Designing an antibody against a Streptomyces transglycosylase SLT domain

The binder, an antibody Fv, covers a broad surface of a Streptomyces transglycosylase SLT domain-containing protein: short helices, an acidic loop, a stretch rich in arginine and the start of a proline- and serine-rich tail. The structures and effects described here come from a structural model and, however plausible, are unverified predictions.

Target: MRRRIRAVFIEAPDRAVAIADCQSFLDPPHILPNINGTRNWGLFQISDARLKELGGTPGKALDPEWNIHAAKRLWSRDRDFGDWPHCDRAFRGSPSPSPSP

Starting design: VH: QVQLPESGPRLVKPSETLSLTCSVSGESVNNRRYGWTWIRQHPGKGLEWIGNIFYSGRTEYSPSLKTRLTISIDTSKNQFYLRLNSATAADTAVYYCARTPLGGPSEEGPVGAMDVWGQGTTVTVSS VL: DIVMTQSPLSLPVTPGEPASISCRSSQSLLRKNKNTYLDWYLQKPGQSPQLLIYLVSNRFSGVPDRFSGSGSGTYFTLKISRVEAEDVGVYYCMQSYDDYDTFGQGTKVEIK

Computed backbone of the complex, before any changes:
């Protein structure tokens, strides 16, 4: 799975793998249900609303190749991981100072 | 079961450094699925977020405390720490540590919220 | 900083009656992933805070269904359909929109 993600996210391969691992434990059929009946789907936890925007379906979202490319399309809008803000907080480069000893 | 007991000196003198430890059991602090959070509560007041640390070593600090604040992590001891320099009476509070899921689709790990809290430890800053 | 404002700050209640607490944010908590990062906590007397509701409307594990959350953008509501004696304490909203989390001031719910 890591190799497939890196092959699509050539601009930020290690960060993309880390985001997917944080989102789904690198598990393509992973689903997060919400109380309101919506769900987040697959490797990058694509939401129902984003699925609709991307012309996807639940079945496509659980396919690892479709999910990775869908995530790349979302990333490409701003060239950042802002669609996954909490996993991304661990990797944003600044402005936090390094811990002192 | 995940537990987050806080520990450290109960009394700190003004101008000294307030130092606390959160000892994590039942989960690794090096798990990239979680952030590790400090929160405090002044006597008779509400909750104040202090900051986070992640397995990457990246930290996030409350802007009001940033110049005095260091949060650090020791994966070998499975602990994370709060250091607040130049303590004043305004730093008297109950201090909590907490776990914050960053991702992961478990119904038990709500993204962005603090799903496990320590019991809290009272620190008094007084002469 | 995103300022979270709760209303009321004090809420005396009679058991069995409904209760409602509002929370306003100084900016939208909706991210481009279509998630809204607003949570609710309860701190019972003498206890640590506990998570009640995450992402506006999702009940955390073990939270009774008499608790419900709603809202969008900058205005959010926590409702208790029938207050029980064990529901007393201070309720906090919190935002986790970006790098700096903030709590509301708290709403103290107590038996009248």
């Amino acid at each position: 799975m890591r190799r497939r993600i890196r092959a699509v996210f050539i601009e930020a391969p290690d960060r993309a793998v880390a985001i997917a691992d944080c989102q789904s434990f690198l598990d393509p059929p992973h689903i997060l249900p919400n109380i309101n009946g919506t769900r987040n789907w697959g490797l990058f936890q694509i939401s129902d609303a984003r699925l609709k925007e991307l012309g996807g379906t639940p079945g496509k979202a659980l396919d690892p190749e479709w999910n990775i490319h869908a995530a790349k399309r979302l990333w490409s809008r701003d060239r950042d991981f802002g669609d996954w803000p909490h996993c991304d907080r661990a990797f944003r480069g600044s402005p936090s100072p390094s811990p002192s000893p | 079961q995940v537990q987050l007991p806080e520990s450290g000196p109960r009394l700190v003198k003004p101008s000294e450094t307030l130092s606390l430890t959160c000892s994590v059991s039942g989960e690794s602090v090096n798990n990239r699925r979680y952030g590790w959070t400090w929160i405090r509560q002044h006597p008779g007041k509400g909750l104040e977020w202090i900051g986070n640390i992640f397995y990457s070593g990246r930290t996030e600090y409350s802007p009001s405390l940033k110049t005095r604040l260091t949060i650090s992590i020791d994966t070998s001891k499975n602990q994370f720490y709060l250091r607040l320099n130049s303590a004043t009476a305004a730093d008297t509070a109950v201090y909590y540590c907490a776990r914050t899921p960053l991702g992961g689709p478990s119904e038990e790990g709500p993204v962005g919220a603090m799903d496990v809290w320590g019991q809290g430890t009272t620190v008094t800053v007084s002469s | 900083d995103i300022v979270m404002t709760q209303s009321p700050l004090s809420l005396p209640v009679t058991p069995g009656e409904p209760a409602s607490i509002s929370c306003r944010s100084s900016q939208s908590l909706l991210r481009k992933n279509k998630n809204t990062y607003l949570d609710w906590y309860l701190q019972k007397p003498g206890q640590s805070p506990q998570l009640l509701i995450y992402l506006v409307s999702n009940r955390f594990s073990g939270v009774p269904d008499r608790f419900s959350g709603s809202g969008s953008g900058t205005y959010f509501t926590l409702k208790i359909s029938r207050v029980e004696a064990e529901d007393v304490g201070v309720y906090y909203c919190m935002q986790s929109y970006d790098d700096y989390d903030t709590f509301g001031q708290g709403t103290k719910v107590e038996i009248k």

Numbering is sequential along each chain. Binder residues are marked VH or VL, and all others are the target's. Each round alters the parent, the best design so far, which stays in place unless outranked.

Round 1. VH Arg58 hydrogen-bonds to the backbone of Arg89 and Arg92, VH Leu102 lies against Cys22, His86 and Cys87, and VL Lys32 pairs with Asp78 and Asp80. What follows from VH Arg58Trp, VH Leu102Ser and VL Lys32Arg?

Prediction: The variant ranks far lower, with no reliable placement on the target. Lost hydrogen bonds or hydrophobic packing could be responsible.

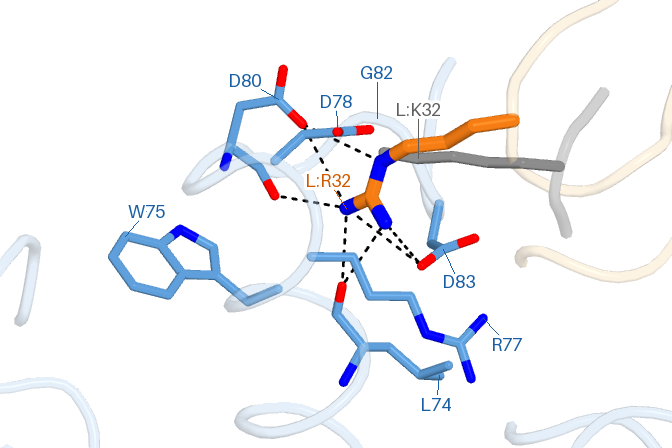
VL Lys32Arg near Asp78, Asp80 and Asp83, with the old side chain gray, the new one orange and target residues blue. Here and below, any dashes link polar atoms that lie close in one sampled model; a bond that most other predictions lack is treated as absent in the text.

Round 2. VL Arg31 rests on Pro85, VL Ser57 has no lasting contact, and VL Asp99 forms a salt bridge with Arg92. How do VL Arg31Tyr, Ser57Leu and Asp99Ile fare?

Prediction: Predicted binding is reduced, and the pose is uncertain. Isoleucine cannot balance the charge of Arg92, which may contribute.

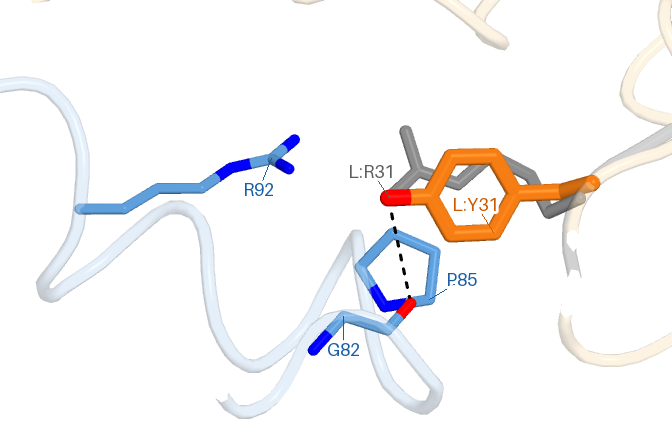
VL Arg31Tyr near Pro85 and Arg92.

Round 3. VH Phe54 contacts Arg89 and Ala90, VH Glu60 pairs with Arg89, and VL Lys34 pairs with Glu53 but sits near the like-charged Arg50. What about VH Phe54Tyr, VH Glu60Asp and VL Lys34Asp?

Prediction: Predicted binding is improved, making this the parent. VH Tyr54 adds a hydrogen bond to Arg89, VH Asp60 keeps the salt bridge, and VL Asp34 only grazes Ala49. Both the added bond and relief of repulsion near Arg50 may help.

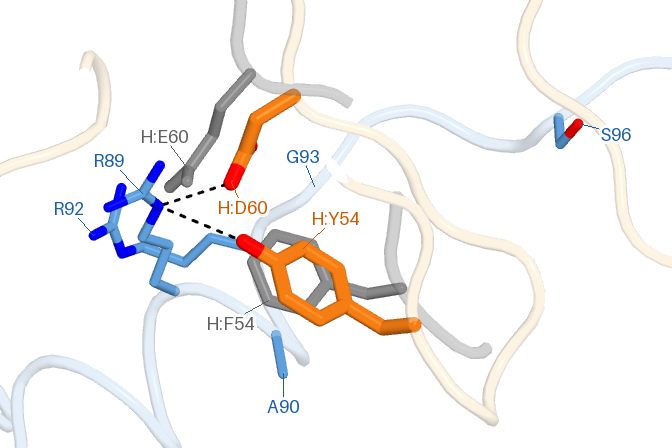
VH Phe54Tyr and Glu60Asp near Arg89 and Ala90.

Round 4. VH Arg58 now hydrogen-bonds to the backbone of Phe91 and Gly93, VH Thr59 to that of Ser94, and VL Asn33 to that of Asp83. What do VH Arg58Asn, VH Thr59Ala and VL Asn33Ala do?

Prediction: They are predicted to destabilize the complex. VH Ala59 keeps its main-chain bond, but the side-chain hydrogen bonds disappear at all three positions, the likely cost.

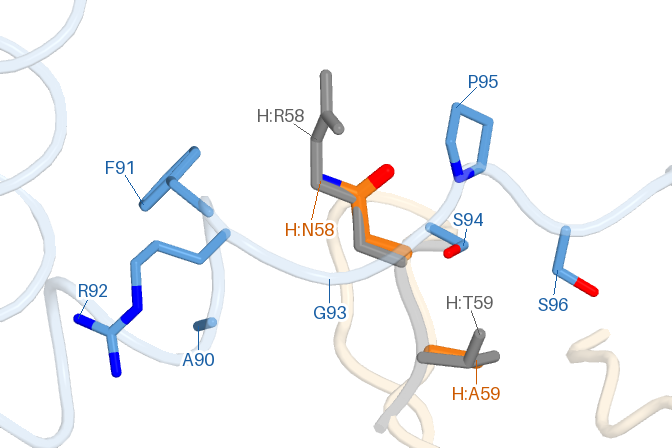
VH Arg58Asn and Thr59Ala near Phe91, Gly93 and Ser94.

Round 5. VH Ser56 brushes Ala90, VL Arg31 rests on Pro85, and VL Tyr37 covers Pro85 and His86. Where do VH Ser56Trp, VL Arg31Phe and VL Tyr37Thr lead?

Prediction: Predicted binding is greatly reduced, with no trustworthy pose. Tryptophan may crowd Ala90, while threonine may leave His86 uncovered.

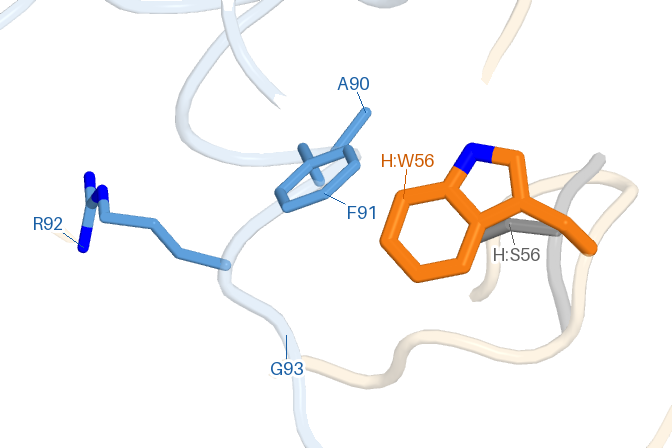
VH Ser56Trp, overlaid on the parent's pose, near Ala90 and Phe91.

Round 6. VH Asn52 grazes Arg89, VH Gly112 grazes His86, and the VL Asp98 backbone bonds to Arg89. What happens with VH Asn52Trp, VH Gly112Thr and VL Asp98Trp?

Prediction: The design ranks much lower, and its docking is doubtful. There may be too little room for larger residues around His86 and Arg89.

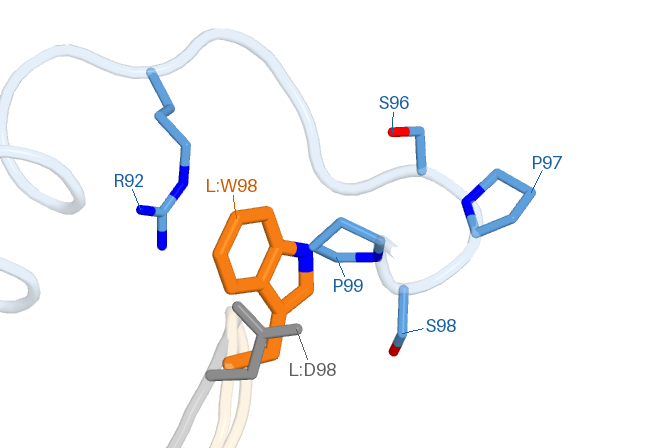
VL Asp98Trp near target Arg92, Ser96 and Pro97.

Round 7. VH Thr59 bonds to Ser94, VH Leu102 touches Cys22, and VL Tyr37 covers Pro85 and His86. How does the complex respond to VH Thr59Asp, VH Leu102Phe and VL Tyr37Ala?

Prediction: The trio is predicted to destabilize it severely, leaving no dependable pose. Losing the VL Tyr37 ring is again a suspect, though never tested alone.

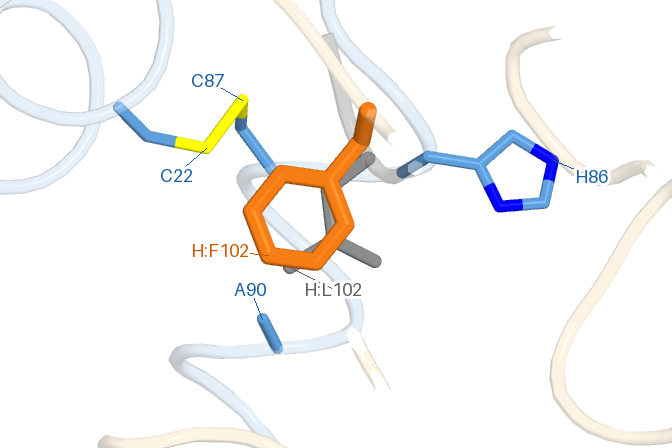
VH Leu102Phe, overlaid on the parent's pose, near Cys22, His86 and Cys87.

Round 8. VH Ser56 has only slight contact with Ala90. What does VH Ser56Asn do alone?

Prediction: Predicted binding is essentially unchanged, so the parent stays. Asparagine hydrogen-bonds to the Ala90 backbone, but VH Arg58 loses its bond to Phe91, perhaps cancelling the gain.

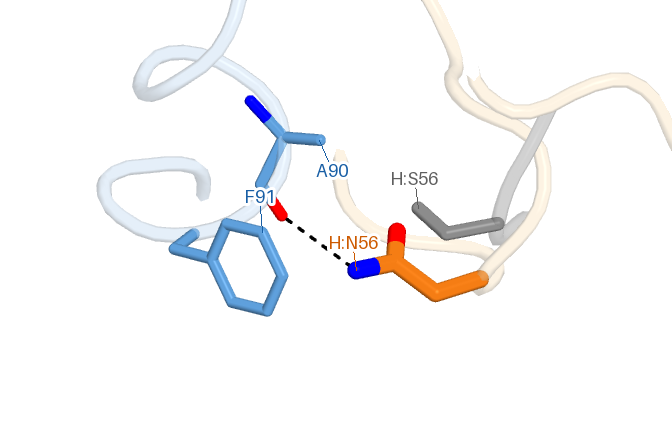
VH Ser56Asn near Ala90 and Phe91.

Round 9. VH Pro105, in the third heavy-chain loop, just reaches Leu32. What is the effect of VH Pro105Gly?

Prediction: It is predicted to stabilize the complex and is carried forward. Glycine only skims Leu32, Pro33, Asn34 and Asn40, but VH Glu108 now meets Leu32 and VH Arg33 bonds to the Gln23 backbone. Removing proline's rigid ring probably lets the loop settle.

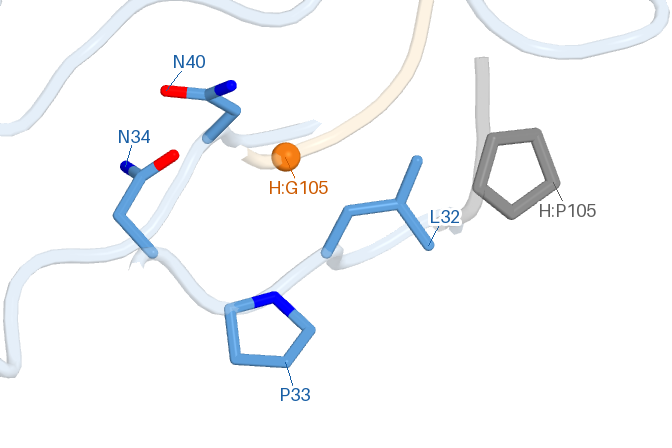
VH Pro105Gly, with the parent overlaid on the new pose, near Leu32, Pro33 and Asn34.

Round 10. VH Arg32 pairs with Asp21, VH Arg33 bonds to Cys22, Gln23 and His30, and both lean on Phe25. VH Gly105 makes only light contacts. What comes of VH Arg32Lys, Arg33Ser and Gly105Ile?

Prediction: This version ranks lower. Lysine keeps the salt bridge and isoleucine takes over against Phe25, but serine bonds only to Cys22. It probably lacks arginine's reach, and isoleucine may also restrict the loop.

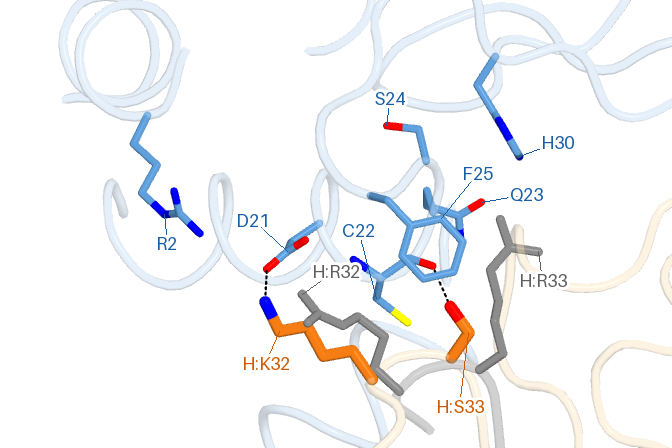
VH Arg32Lys and Arg33Ser near Asp21, Cys22, Phe25 and His30.

Round 11. VH Asp60 pairs with Arg89, VH Gly112 grazes His86, and VL Asn33 bonds to Asp83. How do VH Asp60Glu, VH Gly112Glu and VL Asn33Tyr compare?

Prediction: Predicted binding is sharply reduced, and no pose is convincing. Glutamate at VH 60 paired with Arg89 in the starting design, so crowding by the other two seems likelier.

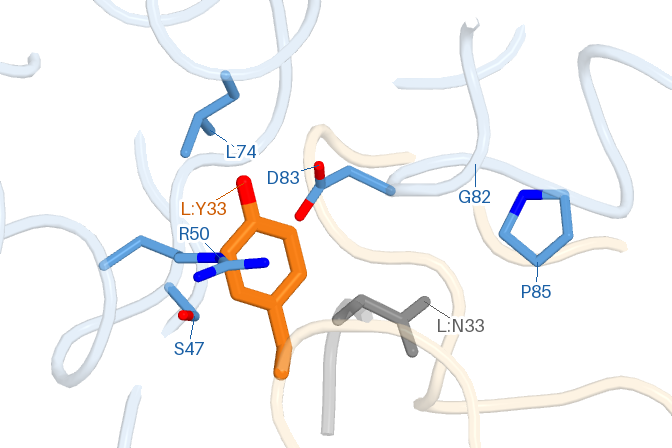
VL Asn33Tyr, overlaid on the parent's pose, near Arg50 and Asp83.

Round 12. VH Arg58 bonds to Gly93, VL Arg31 rests on Pro85, and VL Lys32 pairs with Asp78, Asp80 and Asp83. What about VH Arg58Ile, VL Arg31Gly and VL Lys32Leu?

Prediction: The result ranks far lower, with an unresolved binding mode. These side chains cannot form hydrogen bonds, and leucine probably suits the acidic loop poorly.

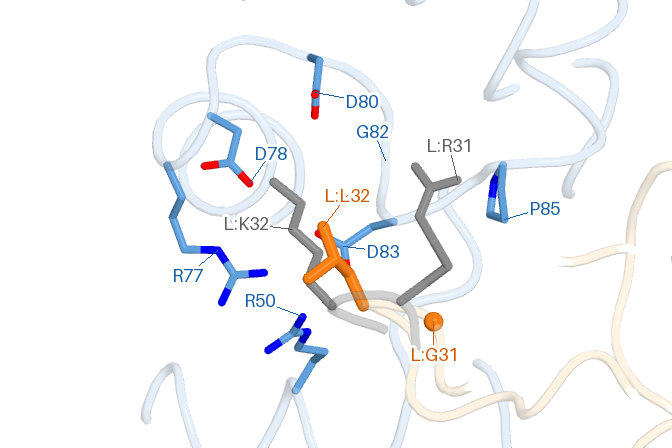
VL Lys32Leu and Arg31Gly near Asp78, Asp80, Asp83 and Pro85.

Round 13. VL Lys32 sits among those same aspartates. What does VL Lys32Ser do by itself?

Prediction: The two designs rank about level, and lysine stays. Serine hydrogen-bonds to Gly82 and Asp83, while VL Asp34 gains a salt bridge with Arg50. These apparently make up for lysine's lost salt bridges.

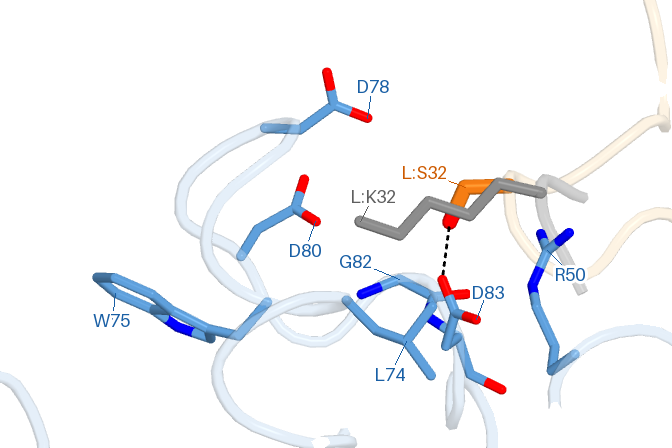
VL Lys32Ser near Arg50, Gly82 and Asp83.

Round 14. VH Gly57 bonds main chain to main chain with target Ser96, VH Gly105 skims Leu32, and VL Asp99 pairs with Arg92. What follows from VH Gly57Asp, VH Gly105Asp and VL Asp99Ser?

Prediction: Predicted binding is reduced. VH Asp57 loses the Ser96 bond, VH Asp105 has no lasting contact, and VL Ser99 trades the salt bridge for a hydrogen bond. VH Arg33 also releases Gln23 and His30, so several losses probably add up.

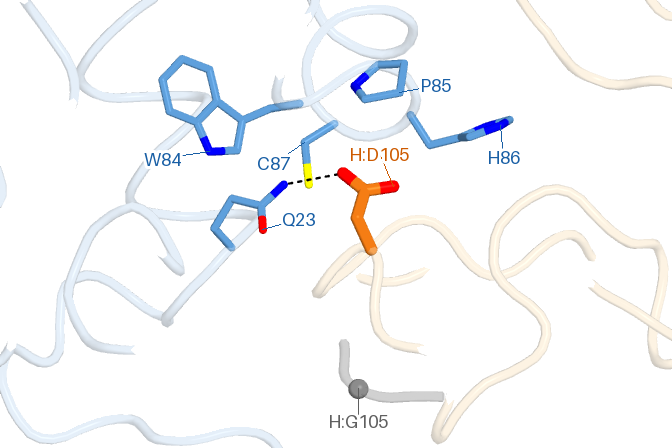
VH Gly105Asp, with the parent overlaid on the new pose, near Gln23 and His86.

Round 15. VH Glu107 lies along Pro33, Asn34 and Ile35, VH Gly109 has no regular partner, and VL Tyr100 grazes Arg89. How do VH Glu107Ser, VH Gly109Ser and VL Tyr100His fare?

Prediction: The variant ranks higher and becomes the parent. VH Ser107 adds hydrogen bonds to the backbone of Pro33, Asn34 and Ile35, while the other two gain no contacts. A short hydroxyl may suit this strand, although no variant isolates it.

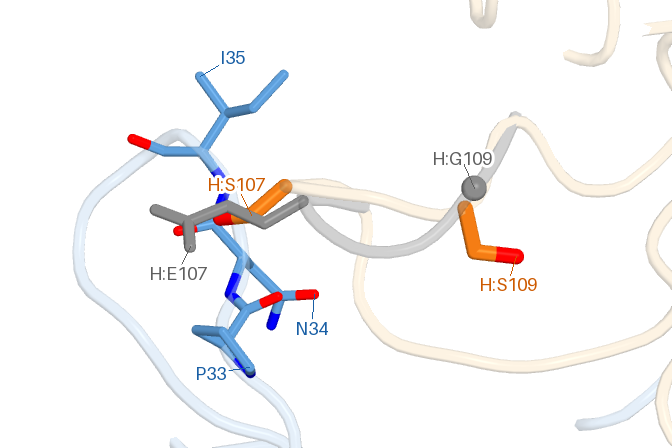
VH Glu107Ser and Gly109Ser near Pro33, Asn34 and Ile35.

Round 16. VH Arg58 bonds to Gly93, VH Ser106 bonds to Pro33, Asn34 and Ile35, and VH Val111 rests on His86. What do VH Arg58Tyr, Ser106His and Val111His bring?

Prediction: They are predicted to destabilize the complex strongly. Tyrosine spreads over Ala90 and Phe91 but loses the Gly93 bond, VH His106 holds only Asn34, and VH His111 hardly reaches His86. VH Ser107 loses bonds too, suggesting that bulk disrupts the pairing with the strand.

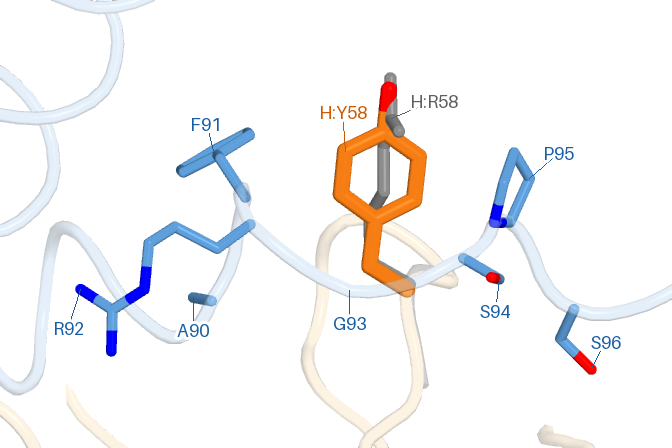
VH Arg58Tyr near Ala90, Phe91, Gly93 and Pro95.

Round 17. VH Gly57 bonds to target Ser96, VH Tyr61 has no persistent contact, and VL Ser96 bonds to His86 through backbone and side chain. What happens with VH Gly57Thr, VH Tyr61Leu and VL Ser96Leu?

Prediction: Predicted binding is greatly reduced. The backbone bonds survive, but the hydroxyl bond to His86 goes, as does the salt bridge from VL Lys32 to Asp83. The contacts hardly explain so large a drop.

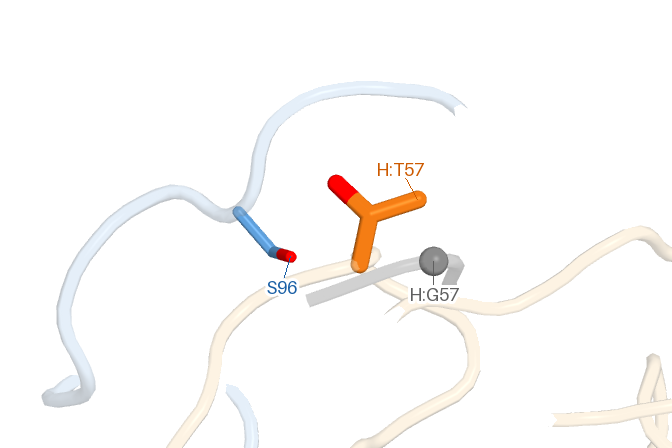
VH Gly57Thr near target Ser96.

The best design comes from round 15 and ranks far higher than the start, with a confidently modelled interface. It carries VH Phe54Tyr, Glu60Asp, Pro105Gly, Glu107Ser and Gly109Ser, plus VL Lys34Asp and Tyr100His.

Final design: VH: QVQLPESGPRLVKPSETLSLTCSVSGESVNNRRYGWTWIRQHPGKGLEWIGNIYYSGRTDYSPSLKTRLTISIDTSKNQFYLRLNSATAADTAVYYCARTPLGGGSSESPVGAMDVWGQGTTVTVSS VL: DIVMTQSPLSLPVTPGEPASISCRSSQSLLRKNDNTYLDWYLQKPGQSPQLLIYLVSNRFSGVPDRFSGSGSGTYFTLKISRVEAEDVGVYYCMQSYDDHDTFGQGTKVEIK

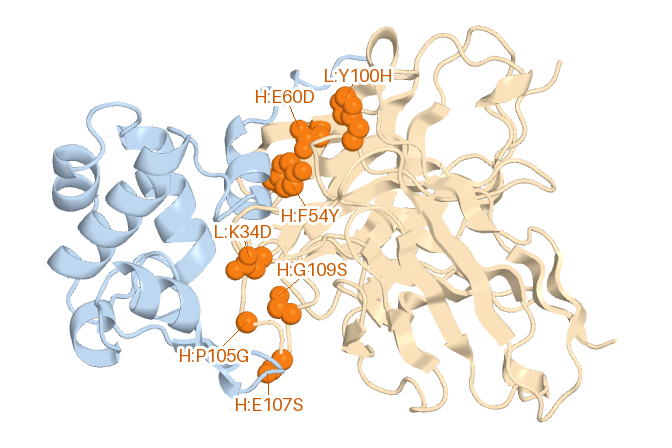
The final complex, with the target pale blue, the binder pale orange and side chains that differ from the start as orange spheres.

What does this target want? Most changes came in groups, so single positions remain tentative. Around Arg89 and Arg92, the predictions favor acidic partners at VH 60, VL 99 and VL 101, with tyrosine at VH 54. Around Pro85 and His86, they favor packing from VL Tyr37, VH Leu102 and VH Val111, plus the VL Ser96 hydroxyl. The Pro33 to Ile35 strand suits serines at VH 106 and 107, preceded by glycine. VH Arg32 and Arg33 hold the region from Asp21 to His30, and VH Gly57, Arg58 and Thr59 hold the tail's backbone. The acidic loop accepts lysine or serine at VL 32, beside VL Asn33.

The predictions weigh against bulky replacements at small residues such as VH Ser106 and Gly112, against losing the VL Tyr37 ring, and against trading hydrogen-bonding side chains for hydrophobic ones on this polar surface.